# A minibinder against a YbaB/EbfC family protein

The target was a YbaB/EbfC DNA-binding family protein from Actinocatenispora rupis.

Target sequence: MTDLEDRLRALSPVVRQALEHYRTRATELGGDTVETESADGTVRVTATLHGRIVDVRLVPHSTTRIDRFTLAELVADTCREAQRQARSRYHEELAAILPPEYTEYQRLMESVVRA

Starting binder: SDEDMEEMKELKEELAEAMEEGADKEELKEIAKKLIKAIAKRFAERGDDELVELMEMMAEILEDEEGEIPPEMLPLILITTILWAAALLQ

Co-folded model of the target and the binder:
């Protein structure tokens, strides 16, 4: 009871710092994009880290070799890959924020649950 | 007040149950925001300005509809909220 409050007060600067770092980093990442190409280079897609497609480009001369249905599938596949890469990068960049003291925080939560 | 502490207790139990049941992110956020507000009110009554600021920061992060909260940050906010409610209810 009193011990729990004292420990939470001791941890609150660490929690505040983690949250502030998250917000700063998320703001910095909000302007970033990833660019993904299809395996044959025919399609190039640009997406924000939140997964919004902002540009789709077809390489000149490639459309004369692919029927329209195959091209449409290739565009869709490339968009899905761009979104996957954007989400993966976003997660990697933000996962590095957790401070080393986070283990202490998890241990504290386990003690509250056990009590 | 006794009414405020009872509300905090009910919200803590609601949030803990929702987390255990695997409620979706939007449900967890809504319950957490209410509990954070109750906790902040208690800290303000005690003159704990630094802790009020922490609660307000957490609420602001939960209100951000454009950003997706990373998997590890939402649990951090939820756990912090429940622990403080438990401490204040003692």
């Amino acid at each position: 009871m009193t011990d729990l409050e004292d420990r939470l007060r001791a941890l609150s600067p660490v929690v505040r710092q983690a949250l502030e770092h998250y917000r700063t980093r998320a703001t910095e990442l909000g302007g970033d994009t990833v660019e993904t190409e299809s395996a044959d280079g025919t399609v190039r897609v640009t997406a924000t880290l939140h997964g919004r497609i902002v540009d789709v480009r077809l390489v000149p001369h490639s459309t004369t070799r692919i029927d329209r249905f195959t091209l449409a599938e290739l565009v869709a596949d490339t968009c899905r890959e761009a979104q996957r890469q954007a989400r993966s990068r976003y997660h990697e960049e933000l996962a590095a924020i957790l401070p080393p003291e986070y283990t202490e925080y998890q241990r504290l939560m386990e003690s509250v649950v056990r009590a | 007040s006794d009414e405020d502490m009872e509300e905090m207790k009910e919200l803590k139990e609601e949030l803990a149950e929702a987390m255990e049941e695997g409620a979706d992110k939007e449900e967890l956020k809504e319950i957490a925001k209410k509990l954070i507000k109750a906790i902040a009110k208690r800290f303000a009554e005690r003159g704990d300005d630094e802790l009020v600021e922490l609660m307000e920061m957490m609420a602001e992060i939960l209100e951000d509809e454009e950003g997706e909260i990373p998997p590890e940050m939402l649990p951090l906010i939820l756990i912090t909220t429940i622990l403080w409610a438990a401490a204040l209810l003692q």

All structures and effects on binding were predicted by computer rather than measured.

## The fourth helix and its neighboring loops

The first variant changed leucine 76 to phenylalanine in the binder's fourth helix, and was predicted to bind about as well as the start. Leucine had rested against target Tyr102 and Tyr105. The larger ring kept both and also reached target Val15, Ala18, Leu98 and Pro99. Losses elsewhere, including the hydrogen bond from binder Thr80 to target Tyr105, may have offset this. The starting design remained the parent.

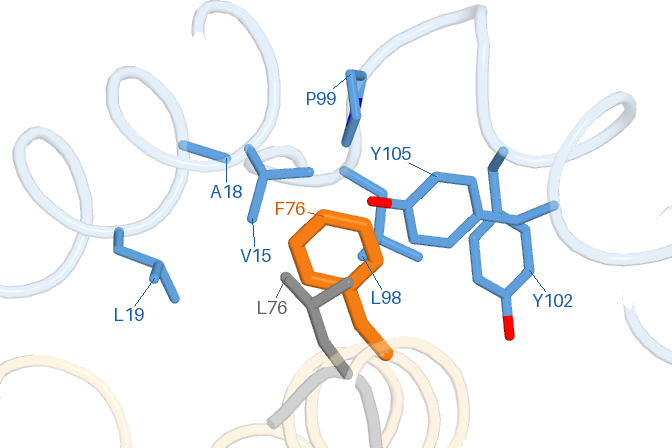
Leucine 76 (gray) to phenylalanine (orange), with target residues in blue, including Val15, Leu98, Tyr102 and Tyr105. In every panel, a dashed line is a polar contact in that particular model; some don't hold up in repeat predictions, and the text doesn't count them.

Swapping glutamine 90 to valine, at the binder's C terminus, was predicted to be harmless. Contact merely shifted from target Met1 to Thr2, and the swap was not kept.

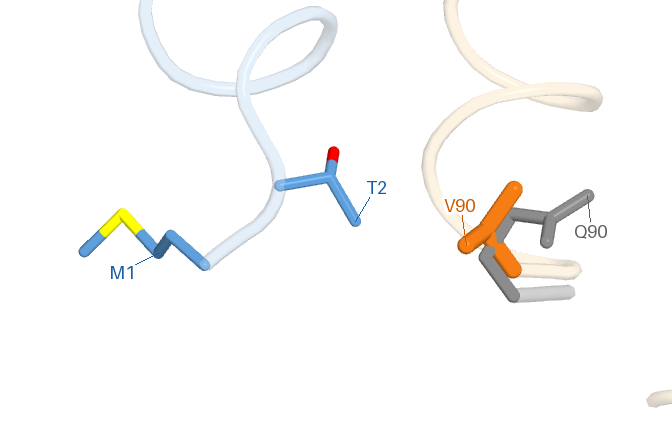
Glutamine 90 to valine, beside target Met1 and Thr2.

The change of proline 75 to asparagine, in the fourth helix, was favored by the calculation and gave a new parent. Proline had no steady partner and asparagine only grazed target Tyr102, so the contacts did not explain the gain. Proline lacks the amide hydrogen used in helical hydrogen bonds, and its removal may have steadied the helix.

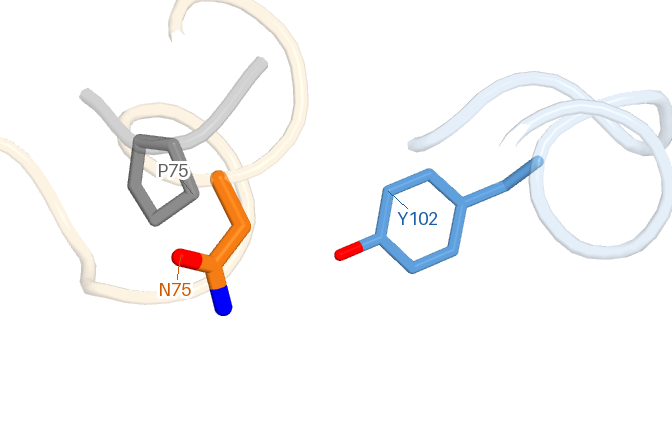
Proline 75 to asparagine, near target Tyr102.

Two loop swaps, aspartate 48 to glutamate and glutamate 68 to alanine, together made no clear difference to predicted binding. The longer acid preserved the salt bridge to target Arg9, while alanine exchanged a salt bridge to target Arg87 for nonpolar contact with target Tyr90. The parent was retained.

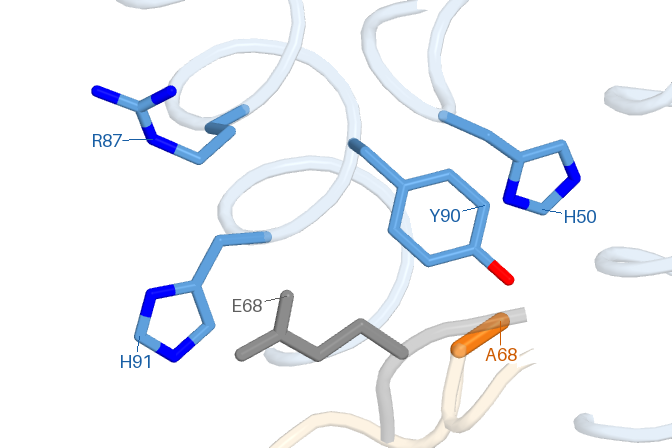
Glutamate 68 to alanine, with target His50, Arg87, Tyr90 and His91.

A variant changing tryptophan 84 to isoleucine, late in the fourth helix, was predicted to bind worse and was discarded. The broad indole had covered target Glu5, Leu8 and Arg9, whereas isoleucine scarcely reached Leu8. Binder Ile82 also lost contact with target Met109. A short, branched side chain probably could not replace a flat ring on this surface.

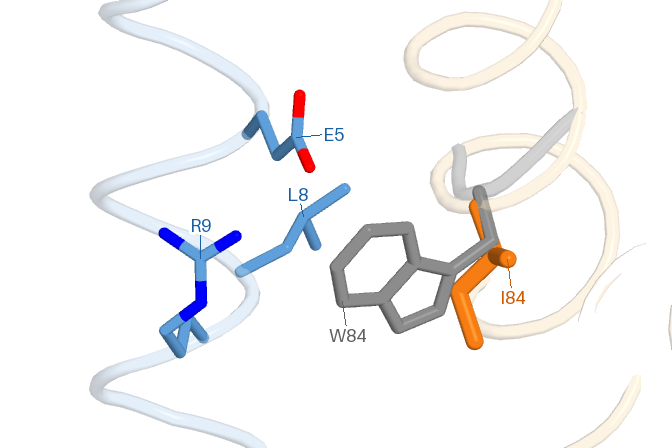
Tryptophan 84 to isoleucine, opposite target Glu5, Leu8 and Arg9.

One turn further along, alanine 87 to valine was neutral in the calculation and was not adopted. Both side chains lay against target Leu4 and Glu5, so the added methyl groups found no new partner.

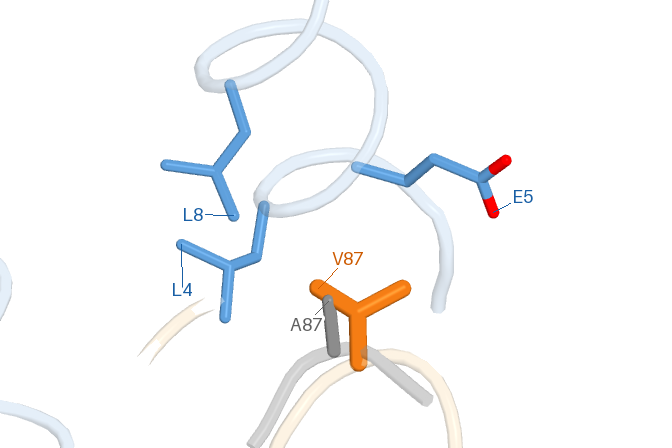
Alanine 87 to valine, with target Leu4, Glu5 and Leu8.

In the middle of the same helix, isoleucine 79 to tryptophan left predicted binding much the same. The indole retained target Tyr105 and Met109 and added Tyr102 and Gln106, while binder Glu68 lost its salt bridge to target Arg87. Wider coverage brought no net benefit, and the parent stood.

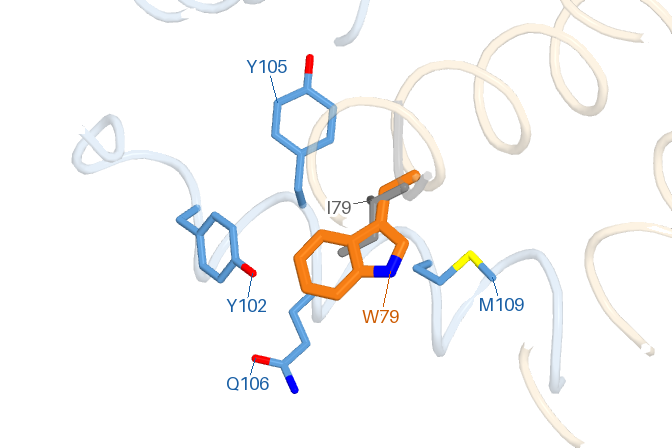
Isoleucine 79 to tryptophan, among target Tyr102, Tyr105, Gln106 and Met109.

## Salt bridges from the second and third helices

Glutamate 60 to aspartate in the third helix, paired with glutamate 72 to asparagine in the fourth, was predicted to be harmless. The shorter acid no longer reached target Arg23, and asparagine stayed against target Leu98 as glutamate had. The lost salt bridge seemed dispensable, at least in this pairing. Neither swap was kept.

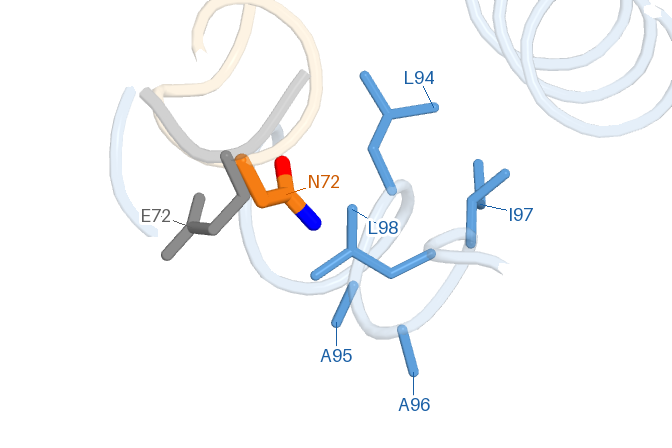
Glutamate 72 to asparagine, beside target Leu94 through Leu98.

The calculation was likewise indifferent to arginine 46 to alanine in the second helix, combined with leucine 51 to valine in the third. Removing arginine ended both a salt bridge to target Glu5 and a close approach to the like charge of target Arg9, effects that may have canceled. Leucine had only brushed target Arg9 and Ser12, and valine brushed Arg9 alone. The parent was unchanged.

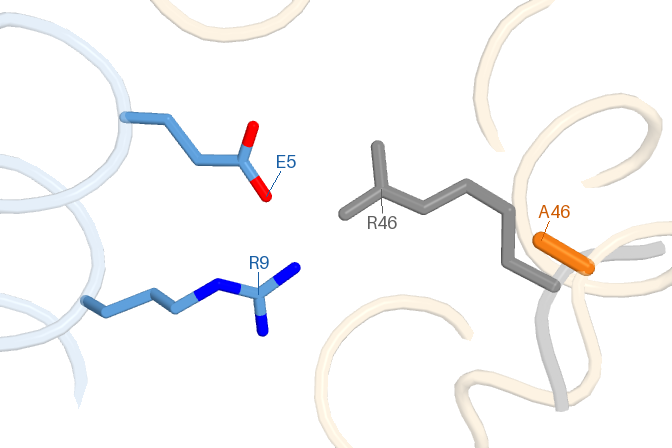
Arginine 46 to alanine, facing target Glu5 and Arg9.

## The nonpolar face and the C terminus

A variant with two fourth-helix swaps, leucine 76 to tyrosine and tryptophan 84 to tyrosine, was predicted to bind much like the parent and was set aside. Binder Tyr76 extended to target Val15, Ala18, Leu98 and Pro99, as phenylalanine had. Binder Tyr84 gave up target Glu5 and Arg9 but stayed against Leu8 and hydrogen-bonded to its backbone. Tyrosine may have replaced tryptophan better than isoleucine did, although the companion swap could have masked a loss.

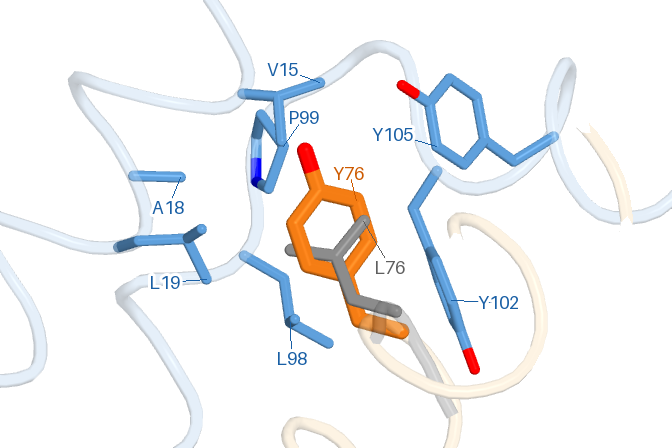
Leucine 76 to tyrosine, among target residues including Val15, Ala18, Leu98 and Tyr102.

Glutamate 72 to proline with threonine 80 to valine, also in the fourth helix, was neither favored nor disfavored by the calculation. Proline maintained the contact with target Leu98. Valine, similar to threonine in shape but without its hydroxyl, kept target Tyr105 and added Val15. The pair was not carried forward.

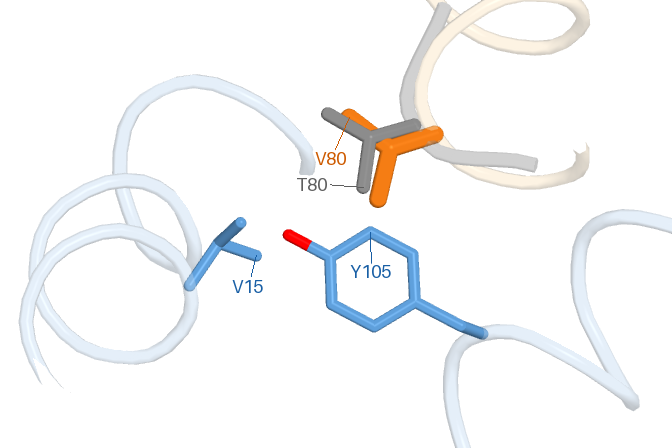
Threonine 80 to valine, with target Val15 and Tyr105.

Near the end of that helix, alanine 86 to leucine was predicted to be harmless but was not retained. Leucine met target Val112, which alanine already reached, so the extra bulk apparently had little to add.

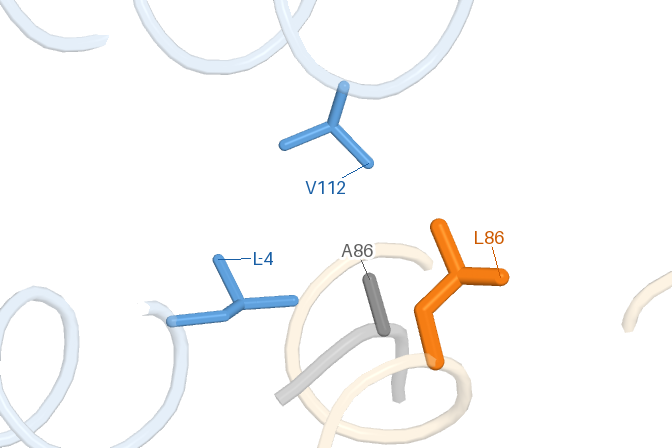
Alanine 86 to leucine, near target Leu4 and Val112.

In the third helix, methionine 58 to histidine hardly altered predicted binding. The imidazole took over methionine's contact with target Leu19, suggesting that this site tolerated some polarity. The parent stayed in place.

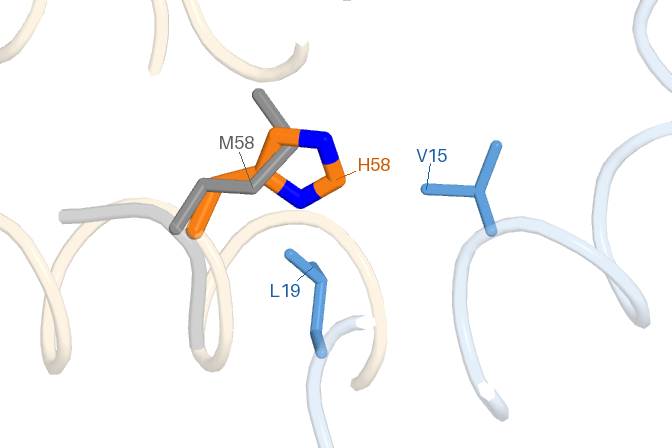
Methionine 58 to histidine, opposite target Val15 and Leu19.

Changing the terminal glutamine 90 to isoleucine was also computed to be neutral, and the swap was dropped. Isoleucine remained against target Met1 but lost the hydrogen bond that glutamine made to its backbone in this parent. As with valine, a nonpolar side chain offered no evident advantage here.

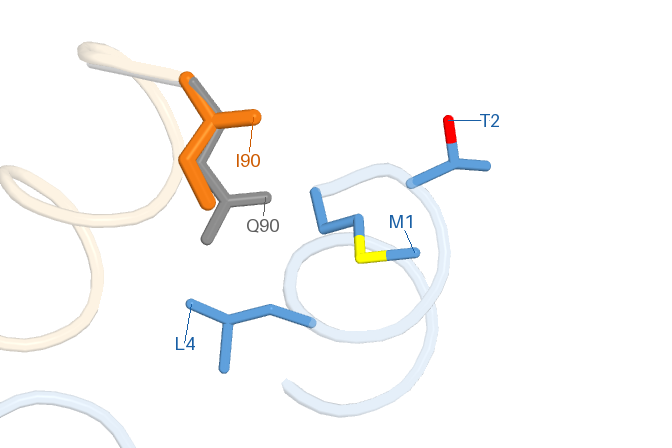
Glutamine 90 to isoleucine, beside target Met1, Thr2 and Leu4.

## The start of the fourth helix and the loop before it

Methionine 73 to phenylalanine, early in the fourth helix, was predicted to be helpful, and this variant became the parent. Methionine had leaned on target Tyr22, whereas phenylalanine also engaged target Ile97 and Leu98. The rigid ring probably filled a nonpolar space between two target helices. Elsewhere, binder Glu66 met target His50, while contacts with target Met1, Met109 and Val112 thinned.

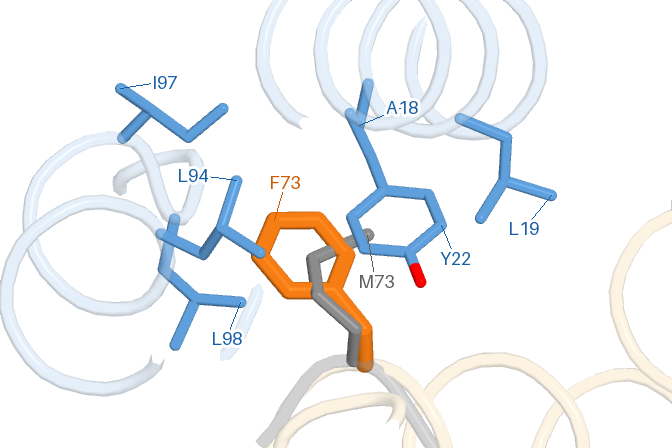
Methionine 73 to phenylalanine, among target residues including Tyr22, Ile97 and Leu98.

The next variant combined glutamate 53 to leucine, in the third helix, with phenylalanine 73 to leucine, and was disfavored by the calculation. Binder Glu53 had formed a salt bridge with target Arg16, which leucine only skimmed. Binder Leu73 still met target Tyr22, Ile97 and Leu98, though perhaps less snugly than the ring. Either swap could have been responsible, and both were rejected.

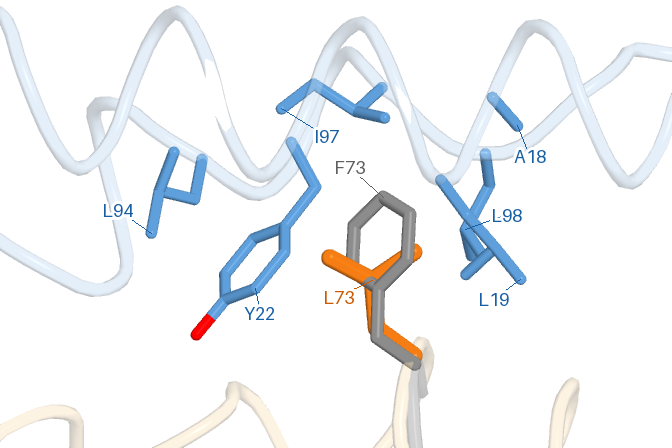
Phenylalanine 73 to leucine, with target residues including Tyr22, Ile97 and Leu98.

In the loop before the fourth helix, glycine 67 to alanine was predicted to have little effect. Glycine had lain just within reach of target His50 and Tyr90, and alanine added only glancing contact with target Tyr22 and Ala26. Binder Glu68 gained a backbone hydrogen bond with target Tyr90, but binder Glu66 left target His50. The parent was kept.

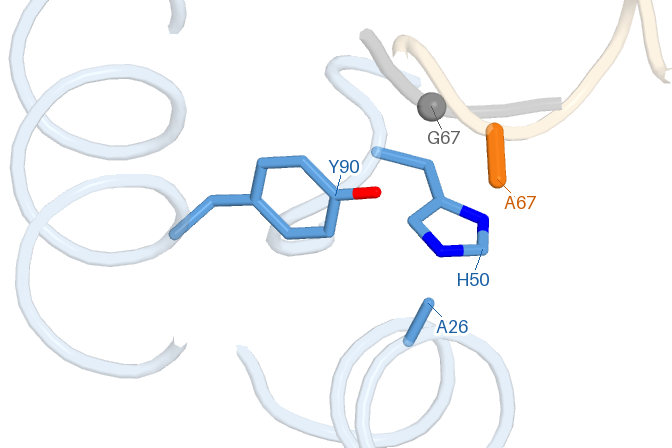
Glycine 67 to alanine, near target Ala26, His50 and Tyr90.

With glycine 67 to valine and glutamate 72 to serine together, the binder was predicted to bind better, and both swaps were adopted. Valine settled against target Ala26, which alanine had only grazed. Serine gave up glutamate's hydrogen bond to target His91, kept Leu98 and added Ala95. Binder Glu68 again formed the backbone hydrogen bond with target Tyr90, binder Pro70 met the same tyrosine, and binder Phe73 reached target Ala18. The whole segment may have seated more closely, but neither swap could be credited alone.

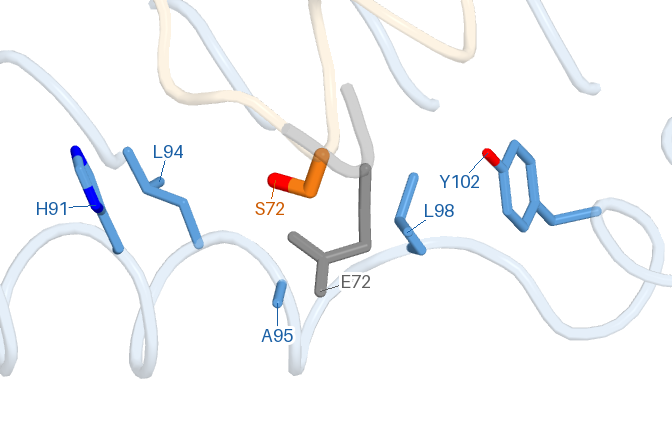
Glutamate 72 to serine, with target residues including His91, Ala95 and Leu98.

## The interface as a whole

This last variant was the best overall and was predicted to bind far better than the start. It carried glycine 67 to valine, glutamate 72 to serine, methionine 73 to phenylalanine and proline 75 to asparagine, and its interface was modeled with confidence.

Final binder: SDEDMEEMKELKEELAEAMEEGADKEELKEIAKKLIKAIAKRFAERGDDELVELMEMMAEILEDEEVEIPPSFLNLILITTILWAAALLQ

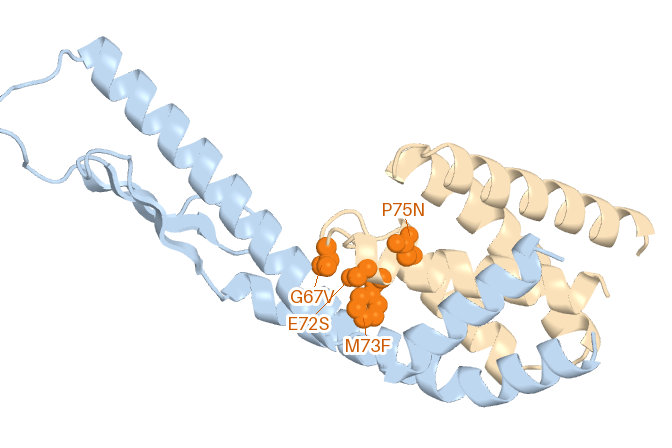
The final complex, with the target pale blue, the binder pale orange and the side chains changed from the start as orange spheres.

The predictions favored a long, mostly nonpolar binding face. Binder Met57, Met58, Ile61 and Ile77 gathered around target Leu19, while binder Leu76, Ile79, Thr80 and Leu83 lined target Tyr105. Aromatic rings were preferred at two binder sites: Phe73, between target Tyr22 and Leu98, and Trp84, across target Glu5, Leu8 and Arg9. The calculation also favored asparagine over proline at binder position 75, and valine at 67 together with serine at 72.

Binder Arg46, Asp48 and Glu60 paired with target Glu5, Arg9 and Arg23, respectively, although variants lacking the first or last bridge fared about as well. Extra bulk at binder positions 76, 79, 86 and 87, or a nonpolar residue at 90, brought no predicted gain. The changes to avoid, by these predictions, were replacing the ring at 84 with a smaller aliphatic side chain such as isoleucine, and giving up the acid at 53 together with the ring at 73.